# Side-chain swaps in a minibinder against GspG

The target was the type II secretion system protein GspG from Pseudomonadota.

Target sequence: MARPPPPAAPPHRPAPALIVPNVIGRADDARATAARTDVNNLMQALKLYRLDNQRYPTADQGLQALLTRPTAGPAAPNWKPYVEKLPSDPWGKPYQYLNPGIKGEIDVFSLGADGQPGGEGNNADIGSWQ

Starting minibinder: SLEERNKRKAARFVNQIKLALKLMKQKGIDYSKPAKDVKDIEANGYDLAAAEKTLRAMIKELRKNGVDRAAKTLEDYMLDILAE

Predicted complex (target, then binder):
């Protein structure tokens, strides 16, 4: 009867060194941080666009509506520039914009290093829902 | 209303379909049928059942072609929306 597994008292458990993700993932952490910052900034710009113009850009208008006044789709009657340029994500790919969003009212996200939905680590999506 | 909820769900599925189309193109998988289907869905009032059917077929095709993680992620998104 292994009734009392040894009290799990000992914090002598595995060294945190087994979790040396900082050494391995430093450049990846910087990219993820940059993507998070870009997503947050794009979301702020989108929220201002909505406040001024009473709706988010449509999916077809896209993030470009933050940089240049849309000429197709619903008018932006109180449009002004919301960003100076549209960033690429840290892996050189465009940020994705969905309206309506899969997760939120709208979604802005990077697909990460592999360019596919989902994933972990460097491949994980970095999105406005997080 | 229910009709507005279902149209919003269908629009969210359409956006998933478009994300999946980009992935199928990237992977060299024939996307011609779902590309036509999504245009038909948009033209015919965003029918939720049609959008779901198209998305499920695309998920199955991604799995058939070994794109299992993305297929699982898209399936999870779809199931979450259906459960709302």
């Amino acid at each position: 009867m292994a009734r009392p597994p040894p009290p799990a008292a000992p914090p002598h458990r595995p060294a945190p060194a087994l979790i040396v993700p900082n050494v391995i993932g430093r450049a990846d952490d910087a990219r993820a941080t940059a993507a998070r910052t870009d997503v947050n900034n794009l979301m702020q710009a989108l929220k201002l666009y909505r406040l001024d113009n009473q709706r988010y850009p449509t999916a077809d208008q896209g993030l470009q509506a933050l940089l240049t006044r849309p000429t197709a789709g619903p008018a932006a009657p109180n449009w002004k520039p919301y960003v100076e340029k549209l960033p690429s994500d840290p892996w050189g790919k465009p940020y994705q914009y969905l309206n309506p969003g899969i997760k939120g009212e709208i979604d802005v996200f990077s697909l990460g290093a592999d360019g596919q939905p989902g994933g972990e680590g460097n491949n994980a999506d970095i999105g406005s829902w997080q | 209303s229910l009709e507005e909820r279902n149209k919003r769900k269908a629009a969210r599925f359409v956006n998933q379909i478009k994300l999946a189309l980009k992935l199928m193109k990237q992977k060299g998988i024939d996307y011609s049928k779902p590309a036509k289907d999504v245009k038909d869905i948009e033209a015919n009032g965003y029918d939720l059942a049609a959008a779901e059917k198209t998305l499920r077929a695309m998920i199955k095709e991604l799995r058939k072609n070994g794109v299992d993680r993305a297929a699982k992620t898209l399936e999870d998104y779809m199931l979450d929306i259906l459960a709302e």

Nothing was measured in a lab: every structure was predicted, and each effect was judged from the modelled interface.

## Q16K/R69H

Predicted binding was far weaker with Q16K/R69H. In the starting template, the binder's Gln16 (helix 1) rested on the target's Ile102, while Arg69 (helix 4) formed a salt bridge with target Asp114 and lay against Gly119. The variant had no reliable placement. Losing the charge pair may have mattered, but the two swaps could not be separated.

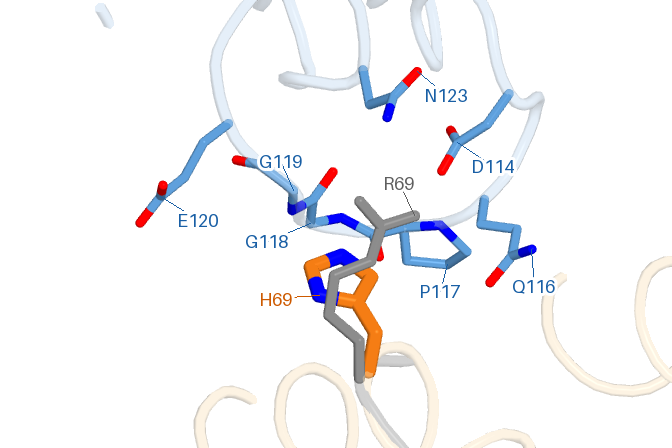
R69H laid onto the earlier pose near Asp114 and Gly119, with the old side chain gray, the new one orange and target residues blue. Only one of the repeated predictions is pictured each time, with dashes for its possible hydrogen bonds; the text counts only contacts that most of the models share.

## K22M

K22M ranked far worse. Lys22, on binder helix 1, had hydrogen-bonded to the target's Gln96, and with methionine no dependable pose emerged. Methionine has similar reach but no amino group, which suggested that the polar tip mattered.

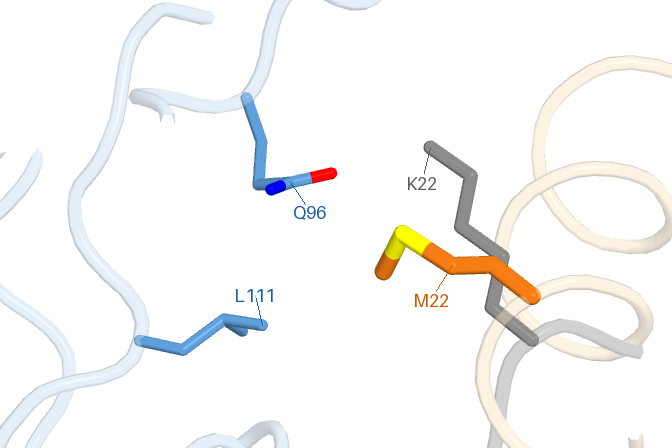
K22M beside target Gln96 and Leu111.

## R69T/D80R

R69T/D80R was predicted to destabilize the complex severely, leaving the binder's position uncertain. Threonine is short and neutral, so it could not replace arginine's salt bridge to target Asp114. Asp80, also on helix 4, had only grazed target Lys103, where arginine would bring like charges together. Either swap could have been responsible.

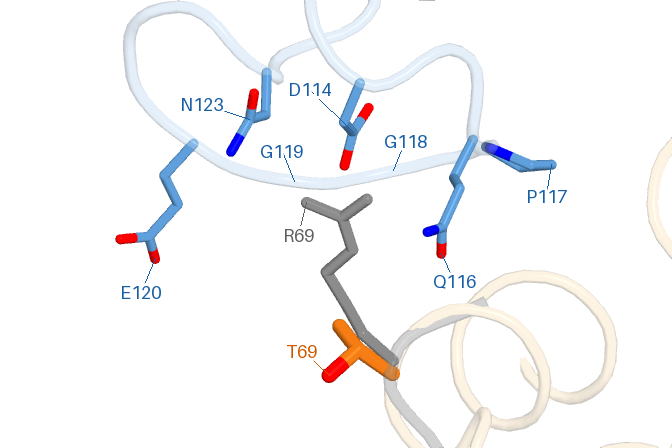
R69T laid onto the earlier pose, near target Asp114 and Gly119.

## Q16I

With Q16I, the modelled interface improved. Isoleucine lay against the target's Ile102 as glutamine had, and binder Leu74 gained contact with target Pro117. A branched hydrocarbon probably suited its nonpolar neighbour better than an amide did. This variant became the template.

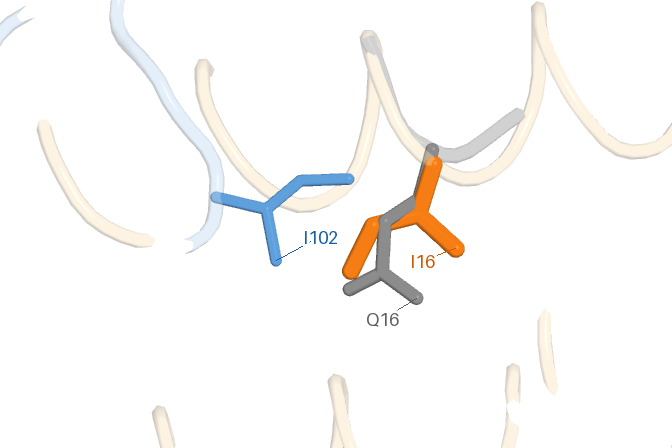
Q16I next to target Ile102.

## L19E

L19E was predicted to diminish binding sharply. Leu19, on helix 1, had sat against the target's Phe109, whereas glutamate only brushed Gln96, Leu98 and Phe109. A carboxylate is costly to remove from water, and this largely hydrophobic patch likely offered little in return.

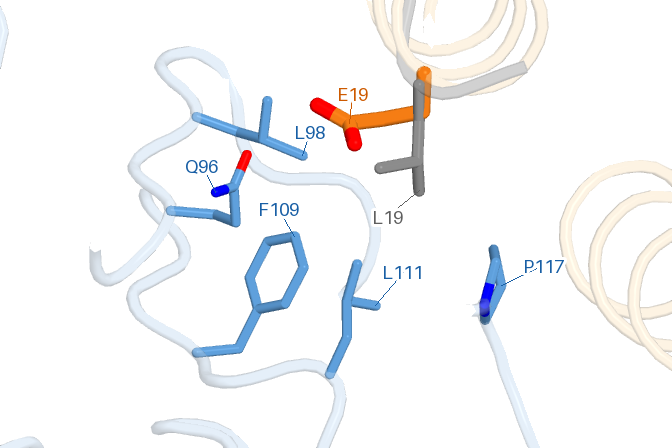
L19E among target Gln96, Leu98, Phe109, Leu111 and Pro117.

## L23F

The L23F variant ranked worse. On helix 1, phenylalanine kept leucine's contact with target Gln116 and also reached Pro117. The binder's Asn15 and Arg69 gained backbone hydrogen bonds to the target, but Leu74 came off Pro117. The ring may have disturbed the fit around this loop despite the added contacts.

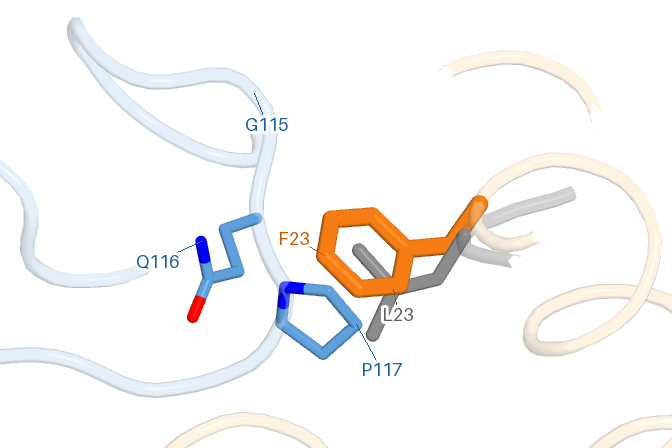
L23F against target Gly115, Gln116 and Pro117.

## R12H/I81V

The modelled interface deteriorated greatly with R12H/I81V. Arg12, on helix 1, had lain on target Pro100 and hydrogen-bonded to the backbone of Gly101 and Ile102. The shorter histidine kept the first two interactions but lost the bond to Ile102. On helix 4, Val81 lost isoleucine's faint touch on that same residue, and Tyr77 left target Lys103. A looser hold on this loop was a plausible cause, though neither swap was isolated.

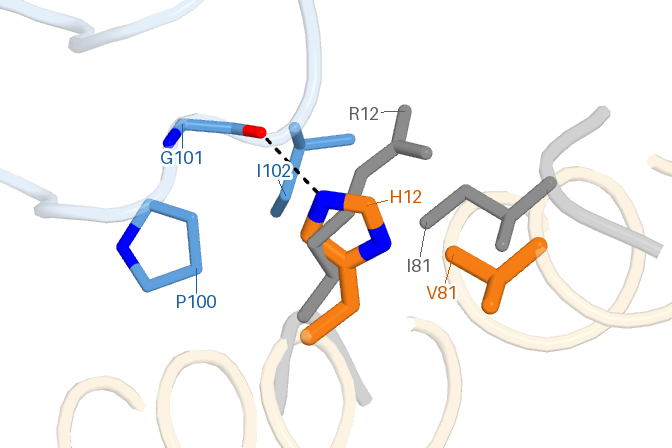
R12H/I81V with target Pro100, Gly101 and Ile102.

## K27R

K27R left predicted binding about the same. Both side chains, on binder helix 1, only skimmed target Gln116, and both carry a positive charge. The template kept lysine.

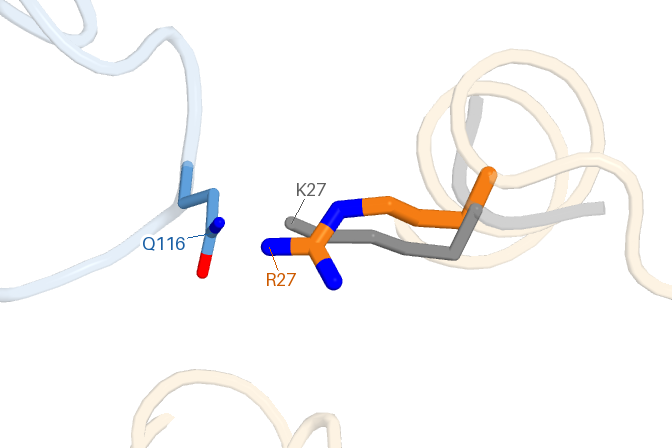
K27R near target Gln116.

## R8F/L23I

Predicted binding was weaker for R8F/L23I. On helix 1, Phe8 settled onto target Pro100, which arginine had hardly touched, and Ile23 met Pro117 in place of Gln116. Binder Ala70 also gained contact with Pro117, while Leu74 lost it. That loss echoed L23F, although either swap could have caused the decline.

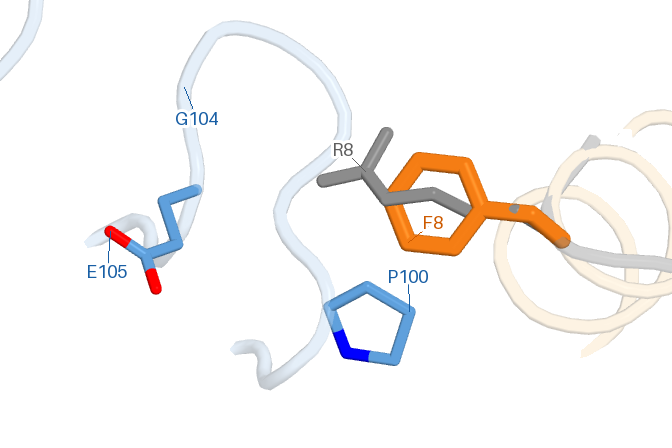
R8F near target Pro100, Gly104 and Glu105.

## R12Y

R12Y was predicted to destabilize the complex greatly, and no trustworthy pose remained. Tyrosine's rigid ring and single hydroxyl probably could not reproduce arginine's hydrogen bonds to the target backbone at Gly101 and Ile102. This single swap showed that position 12 was sensitive in its own right.

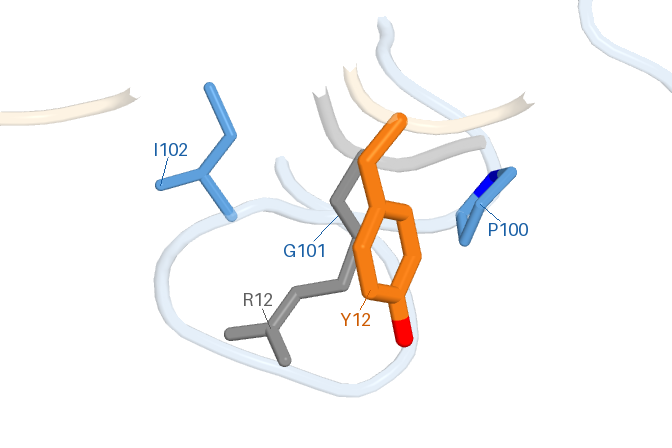
R12Y by target Pro100, Gly101 and Ile102.

## R69M/I81V

R69M/I81V ranked far below the template. Methionine lost the salt bridge to target Asp114 and scarcely reached Gly119, while Val81 had no lasting target contact. A new salt bridge between binder Asp80 and target Lys103 did not compensate. Arg69 again appeared important, but I81V could have shared the blame.

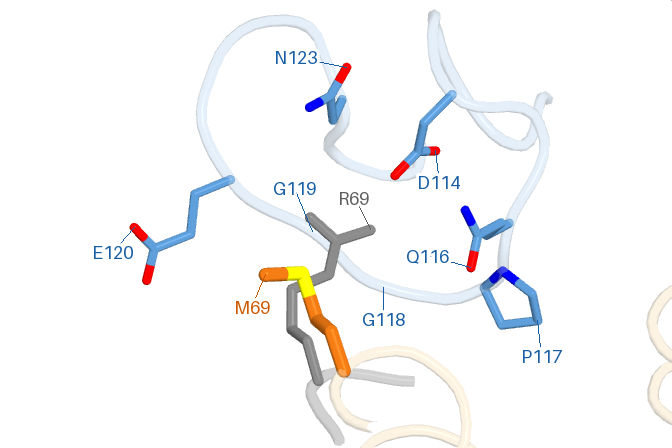
R69M near target Asp114 and Gly119.

## L23F/Q26R

With L23F/Q26R, the modelled interface deteriorated. Phe23 again covered target Gln116 and Pro117. On the same helix, Arg26 hydrogen-bonded to the backbone of target Gly115, which glutamine had only grazed, but binder Lys22 lost its bond to Gln96. L23F alone had also ranked worse, so adding arginine did not rescue it.

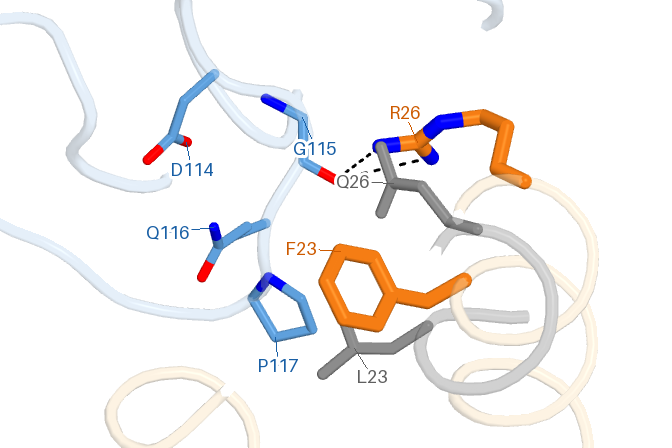
L23F/Q26R along target Asp114, Gly115, Gln116 and Pro117.

## L23Y

Predicted binding became much weaker with L23Y. Tyrosine spread over target Gly115, Gln116 and Pro117 and hydrogen-bonded to Gln116, yet the bond between binder Lys22 and target Gln96 disappeared. As with phenylalanine, a larger footprint at position 23 seemed to cost interactions elsewhere.

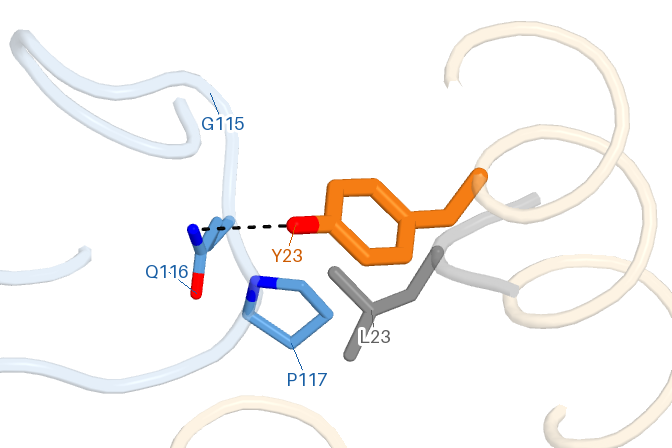
L23Y against target Gly115, Gln116 and Pro117.

## K27D

K27D was predicted to diminish binding greatly. The binder adopted a different pose, in which Asp27 had no stable target contact. Lysine's slight touch on Gln116 did not explain so large an effect. Since arginine had been tolerated, positive charge may have mattered here, perhaps because target Asp114 lay in the neighbouring loop.

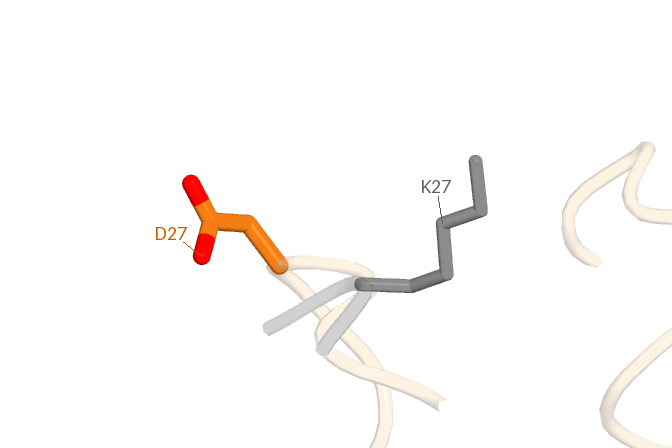
K27D, with the old binder laid onto the new pose and no target residue close enough to be drawn.

## R8E/I16M

R8E/I16M ranked worse than the template. Glu8 lost arginine's glancing contacts with target Pro100, Gly104 and Glu105, while Met16 still rested on Ile102. Binder Leu74 left Pro117, and Tyr77 lost its hydrogen bond to target Asp125. Repulsion from Glu105 or methionine's greater flexibility could each have contributed.

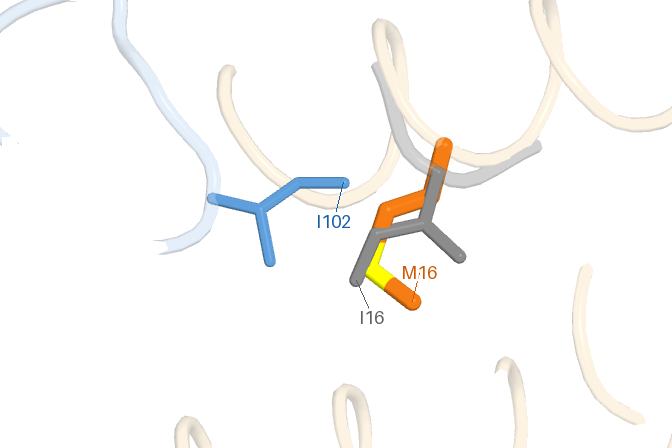
I16M next to target Ile102.

## R12G/K22R

For R12G/K22R, predicted binding was far weaker. Arg22 preserved the hydrogen bond to target Gln96, but Gly12 lost both bonds to the target backbone and hardly met Pro100. Binder Tyr77 also left Lys103. Removing Arg12 seemed the likelier cause, given the earlier swaps there, although K22R was never tried alone.

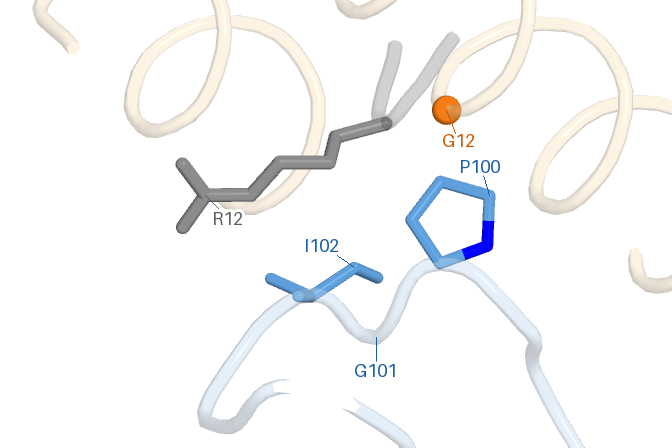
R12G by target Pro100, Gly101 and Ile102.

## F13L/N15S

F13L/N15S was predicted to boost binding greatly. Both positions lay on helix 1, and neither Phe13 nor Leu13 steadily touched the target. Ser15 kept asparagine's contact with target Leu98 and its hydrogen bond to the Pro100 backbone.

The contacts changed elsewhere. Binder Lys18 formed a salt bridge with target Asp60, Arg69 hydrogen-bonded to the Pro117 backbone, and Ala70 met Gln116 as Leu23 left it. The smaller side chains may have let the helices seat better, but neither swap could be credited alone. Both were carried forward.

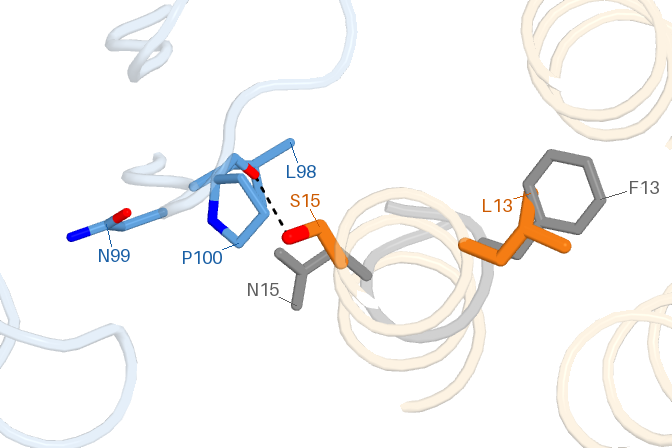
F13L/N15S with target Leu98, Asn99 and Pro100.

## The resulting design

The best design overall was F13L/N15S/Q16I, which ranked far better than the start and had a confidently predicted interface.

Final sequence: SLEERNKRKAARLVSIIKLALKLMKQKGIDYSKPAKDVKDIEANGYDLAAAEKTLRAMIKELRKNGVDRAAKTLEDYMLDILAE

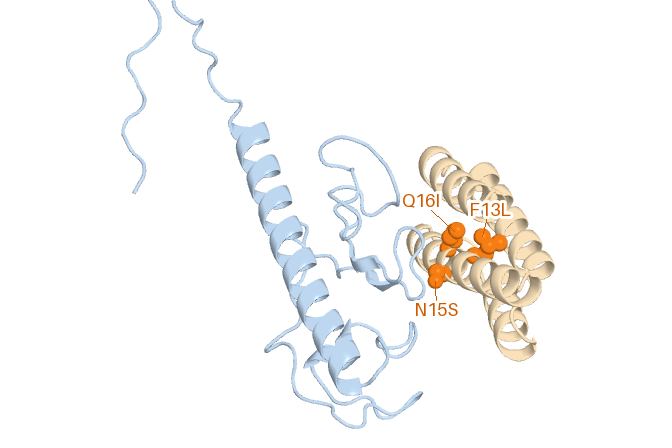
The whole final complex, with the target pale blue, the binder pale orange and the side chains that differ from the start as orange spheres.

## What GspG wants from a binder

On helix 1, the predictions favored a long hydrogen-bond donor, Arg12, for the target backbone at Gly101 and Ile102, and a polar tip at position 22 for Gln96. They favored nonpolar side chains between these: Ile16 on target Ile102, and Leu19 on Phe109 and Pro117. Ala11 rested on target Pro100 and Lys18 paired with Asp60, though neither was varied. The smaller Leu13 and Ser15 were favored as a pair.

On helix 4, the predictions favored keeping Arg69 opposite target Asp114, although it was only ever replaced alongside another swap. Ala70, Thr73 and Leu74 covered the target loop from Gln116 to Gly118, and Tyr77 lay on Ile102 and Lys103.

The predictions argued against replacing Arg12 or Arg69, stripping the polar tip from position 22, placing an acid at 19 or 27, and putting an aromatic ring at 23. Extra contacts at one position did not ensure stronger predicted binding, especially when interactions elsewhere were lost.